# Designing a minibinder for a DUF1902 protein

How can a small helical protein grip a surface that mixes negative charge with greasy patches? This site on a DUF1902 domain-containing protein from Hyphomicrobiales presents acidic side chains, valines, leucines and exposed backbone. Covering polar groups strips away their water, a cost the binder has to repay.

The target sequence is MVIPGGHIAPMPFTVTVCHDEEEGVWFVHSSDLPGLNVEATTLDALIEVITDVVPDLVATNIPDRNGLGPMISVCVQHVVNTPRADAA

The 83-residue starting binder is DSEKSRRRRRRLRRFLNTTLSLAKELRKNPKVNKEEIDEIIEELEDMKEDLDKSESSPAPEVFERLTRLYIKVMRLIREAAAQ

Computed backbone of the complex, before any changes:
Amino acid sequence: MVIPGGHIAPMPFTVTVCHDEEEGVWFVHSSDLPGLNVEATTLDALIEVITDVVPDLVATNIPDRNGLGPMISVCVQHVVNTPRADAA
Amino acid sequence: DSEKSRRRRRRLRRFLNTTLSLAKELRKNPKVNKEEIDEIIEELEDMKEDLDKSESSPAPEVFERLTRLYIKVMRLIREAAAQ
Repeated sequence: MVIPGGHIAPMPFTVTVCHDEEEGVWFVHSSDLPGLNVEATTLDALIEVITDVVPDLVATNIPDRNGLGPMISVCVQHVVNTPRADAA
Repeated sequence: DSEKSRRRRRRLRRFLNTTLSLAKELRKNPKVNKEEIDEIIEELEDMKEDLDKSESSPAPEVFERLTRLYIKVMRLIREAAAQ
């Protein structure tokens, strides 16, 4: 339900991250932001790098950035796959 | 998974080559500070040489460093277009 007279929250940029167990890194698998190809050894470190570089990427790569509010919202998501207890 | 390691290395190489190509094309623009772009190109060429010579998996810091160089190139492209 849309709140009458309310503010619509800015749409976040979505960043999907994955863990590479073999290489021991967390990495950006896909992103709404071109050029966001960063990695780190921990998820917390990866989020720090994303937070640090995203403002510059938006300033350089998003052509209609004037339609954005004063804050950049980033949704960082990680898909977890876990086996069912009753799988054969 | 060696396939994931090969994909990771290919992704890095592709990103590096794309960034280097953009920088070299930008260098042809007379509005661009040649000293600044030449420093970026040199750093990208050094990274490419290291990647081509190395048998070990690239460290995560290489991806961040390359992203920051990409941002610098894109900033210069934007600035040149605004003149």

Every structure and effect here comes from computational prediction of the interface, not from measurement. Each mutant is made from, and compared with, the best design so far, called the parent sequence. Edited positions always belong to the binder.

## Mutant 1

The edits are R to A at position 8, S to V at 57 and R to K at 78. R8 forms salt bridges with target E23 and E39, S57 hydrogen-bonds to E23, and R78 grazes target A59 and T60. What do they do to the complex's predicted strength?

Result: They weaken it greatly, leaving no reliable model. Removing two partners of the target's glutamates may be responsible.

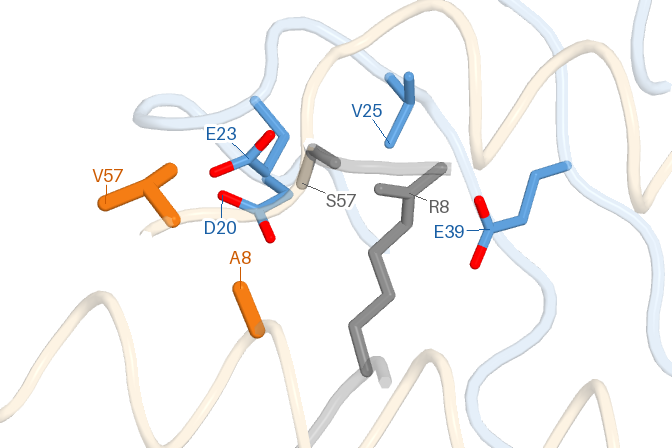
R to A at 8 and S to V at 57 near target E23 and E39, with old side chains gray, new ones orange and target residues blue. Here and below, any dashes link polar atoms that lie close in one sampled model; the text follows the consensus of the predictions, so the two can differ.

## Mutant 2

The edit is R to W at position 68, where the third helix forms a salt bridge with target D52. Is predicted binding preserved, improved or reduced?

Result: Sharply reduced, with no dependable placement. Tryptophan is bulky and probably cannot replace the charge pairing.

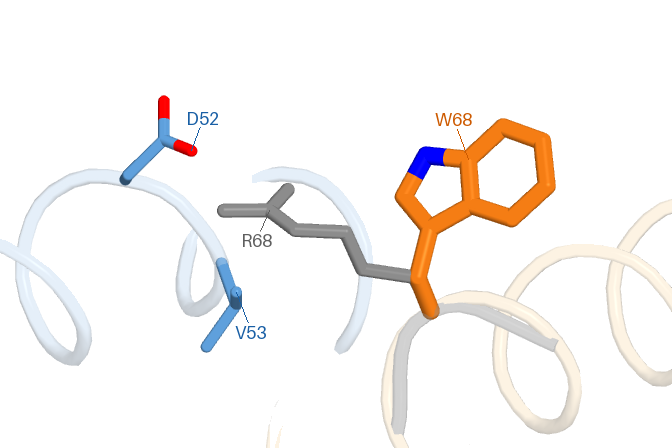
R to W at 68, overlaid on the parent's pose, near target D52 and V53.

## Mutant 3

The edits are D to N at position 1, which has no stable contact, and I to K at 71, which rests against target D56 and L57. What happens to predicted affinity?

Result: It falls, and the binding mode is uncertain. Lysine might reach D56, but its charge probably suits the leucine poorly.

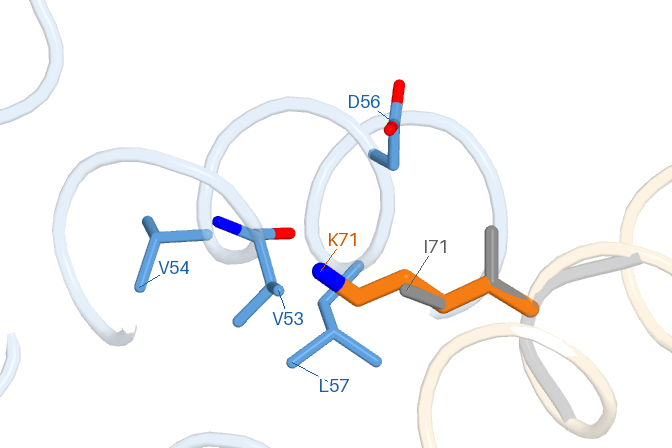
I to K at 71, overlaid on the parent's pose, near target D56 and L57.

## Mutant 4

The edit is R to K at position 11, a first-helix residue paired with target E39. Is this mutant predicted to bind worse than the parent sequence?

Result: No, better, and it becomes the parent sequence. K11 hydrogen-bonds to the backbone of target V28 and lies against N37, while binder S2 gains a hydrogen bond to target E23. The compact amine may fit this strand better than arginine's broad tip.

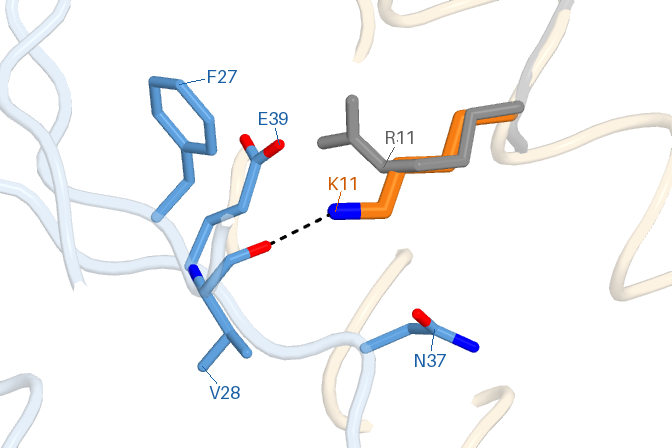
R to K at 11 among target V28, N37 and E39.

## Mutant 5

The edit is R to Q at position 68, the partner of target D52. What does it do to the complex's modelled strength?

Result: It weakens it severely, and no trustworthy complex emerges. Both a polar and an aromatic neutral replacement lose, suggesting that the charge matters.

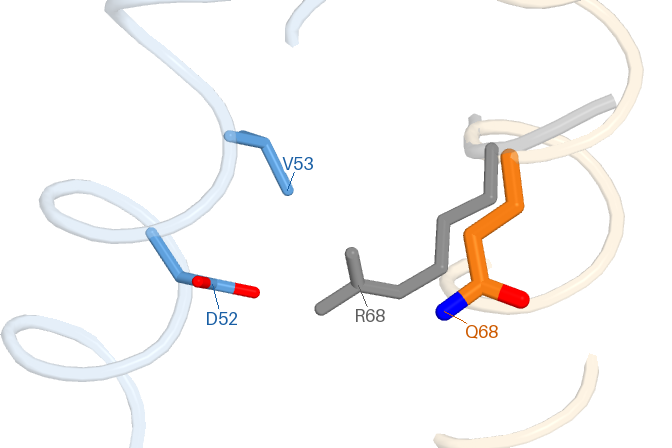
Q in place of R68, overlaid on the parent's pose, near target D52.

## Mutant 6

The edit is K to F at position 11, which contacts the target's V28 backbone and N37. Is expected binding preserved, improved or reduced?

Result: Greatly reduced, with the docking unresolved. Phenylalanine's ring cannot donate a hydrogen bond, as lysine and arginine can, which may explain it.

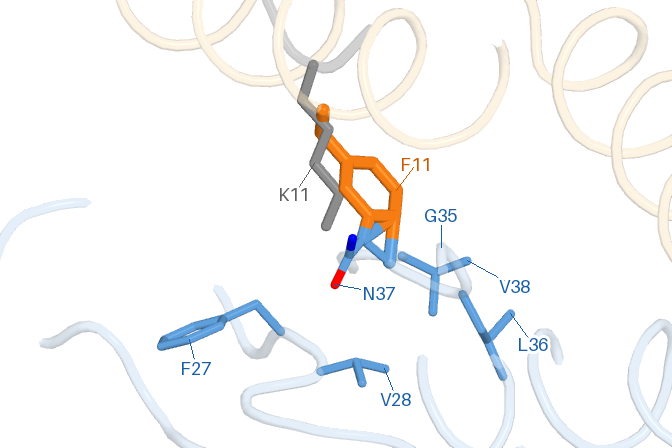
K to F at 11 near target F27, V28 and N37.

## Mutant 7

The edits are S to R at position 57, Y to F at 70 and R to N at 75. S57 hydrogen-bonds to target E23, Y70 covers target G35 and L57 and hydrogen-bonds to N61, and R75 pairs with target D56. How does computed affinity respond?

Result: It drops steeply, with no credible arrangement. Three polar contacts are disturbed together, so the cause is unclear.

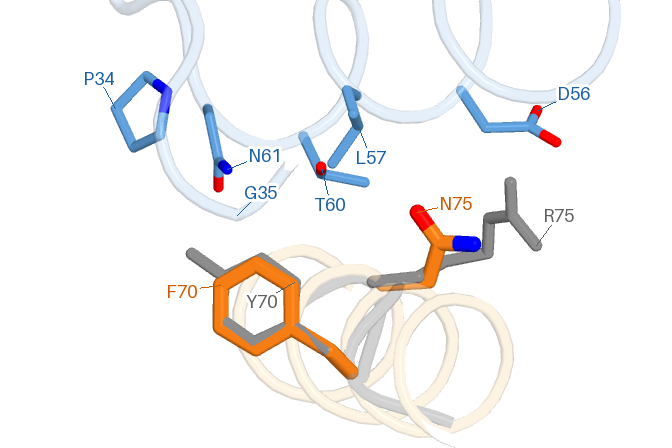
Y to F at 70 and R to N at 75, overlaid on the parent's pose, near target D56, L57 and N61.

## Mutant 8

The edits are S to K at position 5, which brushes target E23, and T to Q at 67, which touches target V38. Is predicted binding worse than the parent's?

Result: No, it is better, and both edits carry forward. Q67 hydrogen-bonds to the target backbone at G35 and N37 and nestles against L36, V38 and V53. K5 only skims target E22 and E23, while binder S2 loses target E23 and binder F15 loses target G35. Glutamine's longer reach is the likelier benefit, though neither edit is tested alone.

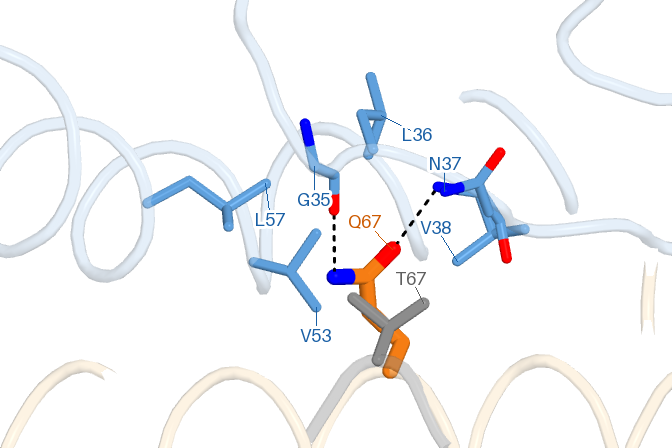
T to Q at 67 among target G35, N37, V38 and V53.

## Mutant 9

The edits are D to G at position 1, which grazes target E22, and Q to E at 67, which bonds to the target's loop backbone. What happens to the complex's predicted strength?

Result: It weakens drastically, leaving no reliable model. Glutamate loses the amide's hydrogen-bond donor and puts charge beside valines, a plausible cause.

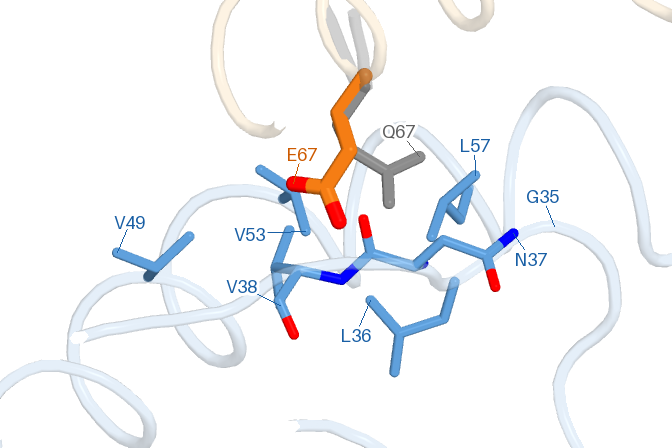
Q to E at 67, overlaid on the parent's pose, near target G35, N37 and V38.

## Mutant 10

The edits are R to I at position 7, Y to F at 70 and R to F at 75. R7 has no lasting contact, Y70 meets target G35, L57 and N61, and R75 now just brushes target T60. Is modelled binding preserved, improved or reduced?

Result: Much reduced, with no settled placement. The tyrosine edit, shared with mutant 7, is a suspect.

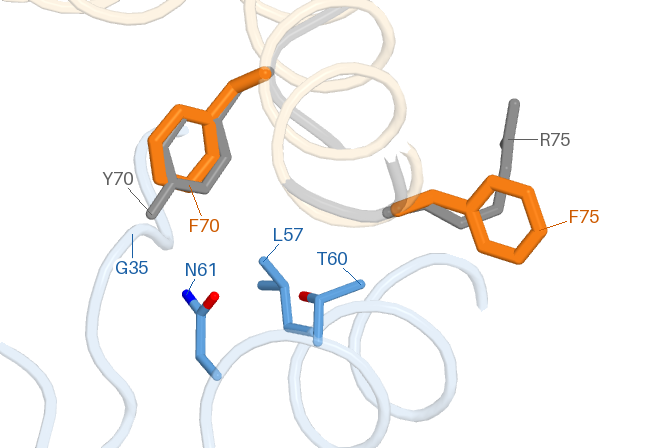
Y to F at 70 and R to F at 75, overlaid on the parent's pose, near target T60 and N61.

## Mutant 11

The sole edit is Y to F at position 70, removing the hydroxyl that bonds to target N61. What does it do to predicted affinity?

Result: It lowers it greatly, and the docking is uncertain. The ring remains, so the hydroxyl appears essential. This edit could suffice to explain mutants 7 and 10.

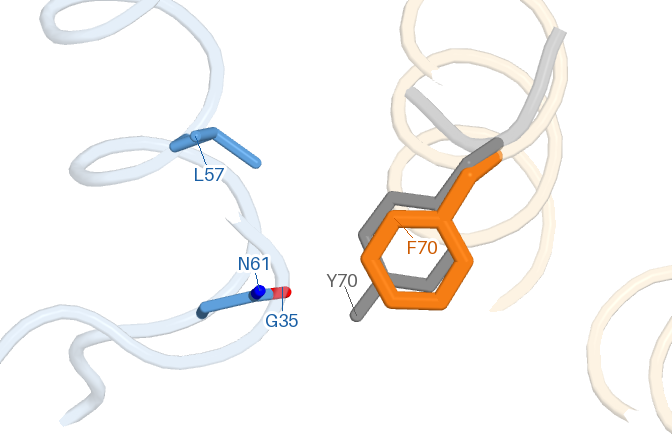
Y to F at 70, overlaid on the parent's pose, near target G35, L57 and N61.

## Mutant 12

The edits are F to W at position 15, F to Y at 63 and Q to M at 67. F15 touches target N37, F63 covers target V38 and E39, and Q67 bonds to the target's backbone. Is this mutant expected to bind worse?

Result: Yes, far worse, with no dependable complex. Methionine cannot make glutamine's backbone bonds, and the larger aromatics may crowd the interface.

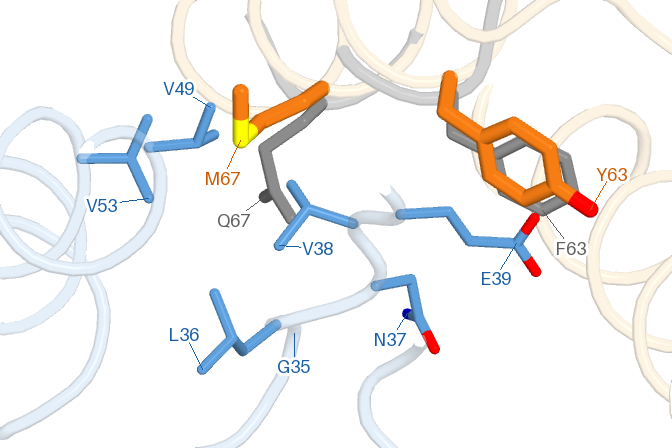
Q to M at 67 and F to Y at 63, overlaid on the parent's pose, near target N37, V38 and E39.

## Mutant 13

The edits are R to F at position 8, P to M at 60 and I to F at 71. R8 pairs with target E23 and E39, P60 touches target E39 and A40, and I71 contacts target V53, D56 and L57. What becomes of the complex's computed strength?

Result: It weakens sharply, and the binder cannot be placed reliably. Lost salt bridges or added bulk could be responsible.

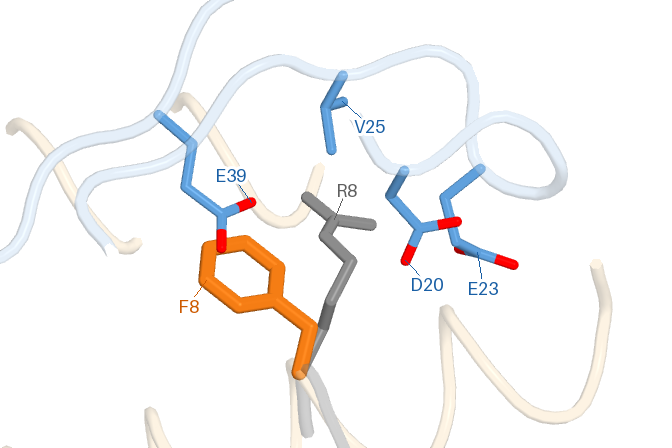
R to F at 8, overlaid on the parent's pose, near target E23 and E39.

## Mutant 14

The edits are F to Y at position 63, beside target V38 and E39, and Y to F at 70, beside target G35, L57 and N61. Is predicted binding preserved, improved or reduced?

Result: Heavily reduced, with no credible arrangement. A hydroxyl at 63 apparently cannot compensate for losing the one at 70.

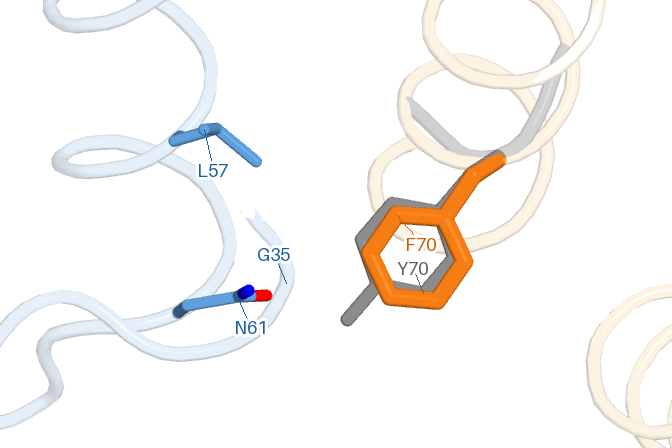
Y to F at 70, overlaid on the parent's pose, near target L57 and N61.

## Mutant 15

The edits are D to Q at position 1, which skims target E22, and F to Y at 15, which rests on target N37. How does expected affinity change?

Result: It falls. Both new residues keep those contacts, but binder K11 no longer lies against target N37. The added hydroxyl may disturb that corner, though the contacts do not settle it.

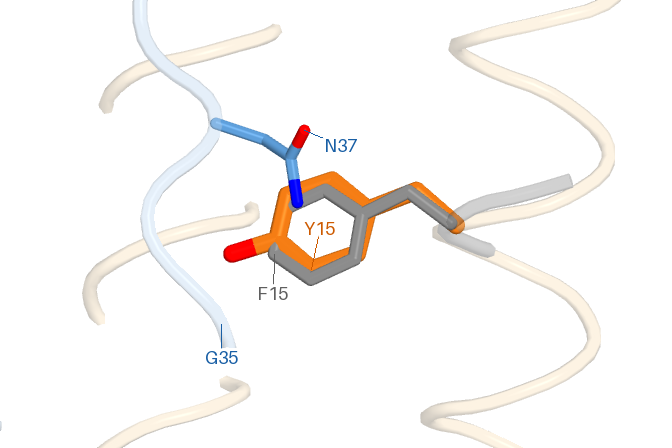
F to Y at 15 near target G35 and N37.

## Mutant 16

The edits are K to P at position 11, which contacts target V28 and N37, and R to I at 68, which pairs with target D52. Is predicted binding worse than the parent's?

Result: Yes, much worse, with no trustworthy model. Both polar contacts are sacrificed, and proline may also kink the first helix.

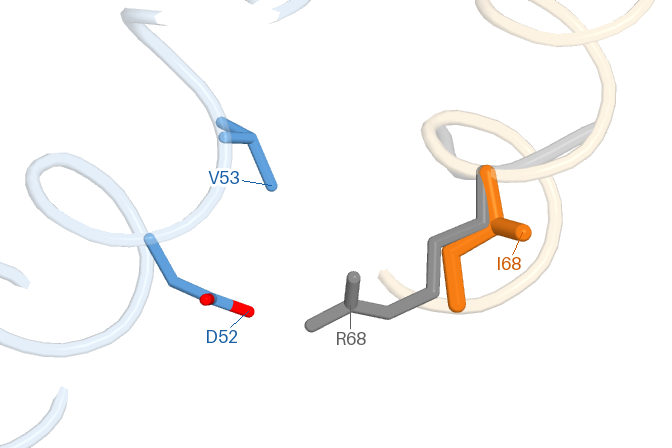
R to I at 68, overlaid on the parent's pose, near target D52 and V53.

## Mutant 17

The edits are K to S at position 4, S to Y at 57 and R to F at 75. K4 grazes target D20 and E22, S57 hydrogen-bonds to target E23, and R75 brushes target T60. What do they do to the complex's predicted strength?

Result: They strengthen it, and all three are kept. Y57 lies against target E23 and E39, hydrogen-bonding to E39. F75 covers target D56, A59 and T60, while S4 skims target F27. Binder K5 gains salt bridges to target E22 and E23 as binder R8 releases target E23 and V25. The rings probably bury more surface, but no edit can be credited alone.

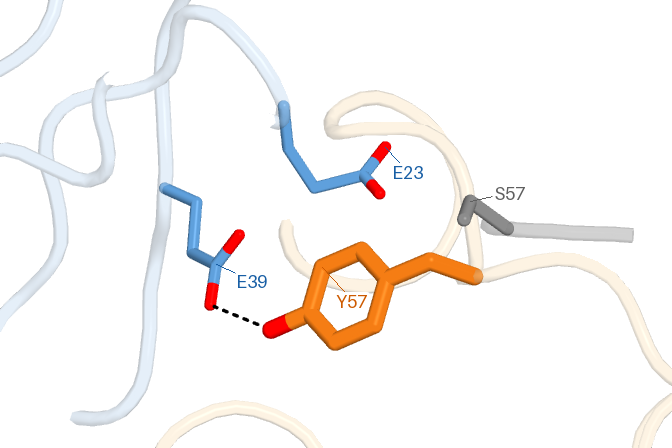
S to Y at 57 beside target E23 and E39.

## What does this target want?

Mutant 17 is the best design overall, with a confidently modelled interface and predicted binding far better than the start's.

Its sequence is DSESKRRRRRKLRRFLNTTLSLAKELRKNPKVNKEEIDEIIEELEDMKEDLDKSESYPAPEVFERLQRLYIKVMFLIREAAAQ

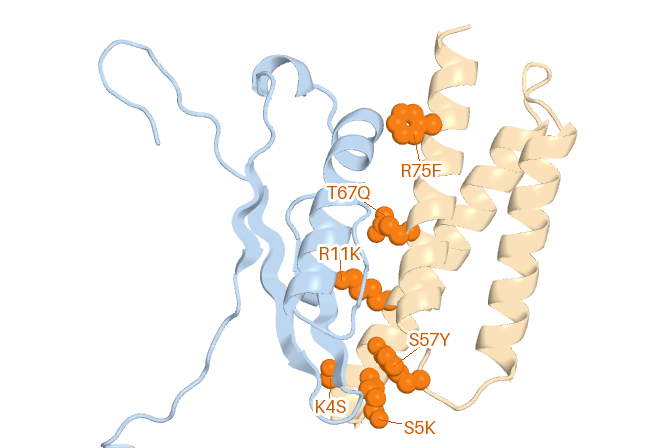
The final complex, target pale blue and binder pale orange, with side chains changed from the start as orange spheres.

The predictions favor positive charge facing the target's acids, above all binder R68 at target D52, along with binder K5 and R8 near target D20, E22, E23 and E39. They also favor specific polar groups: lysine at 11 beside target N37, glutamine at 67 for the target's G35 and N37 backbone, and tyrosine at 70 for target N61. Binder F15, P60, F63, I71 and M74 supply nonpolar packing, which Y57 and F75 appear to extend.

The clearest things to avoid are neutral replacements for R68, phenylalanine at 11 and removal of the Y70 hydroxyl. Charge at 67 or 71 and larger aromatics at 15 or 63 also look unfavorable, though they appear only alongside other edits.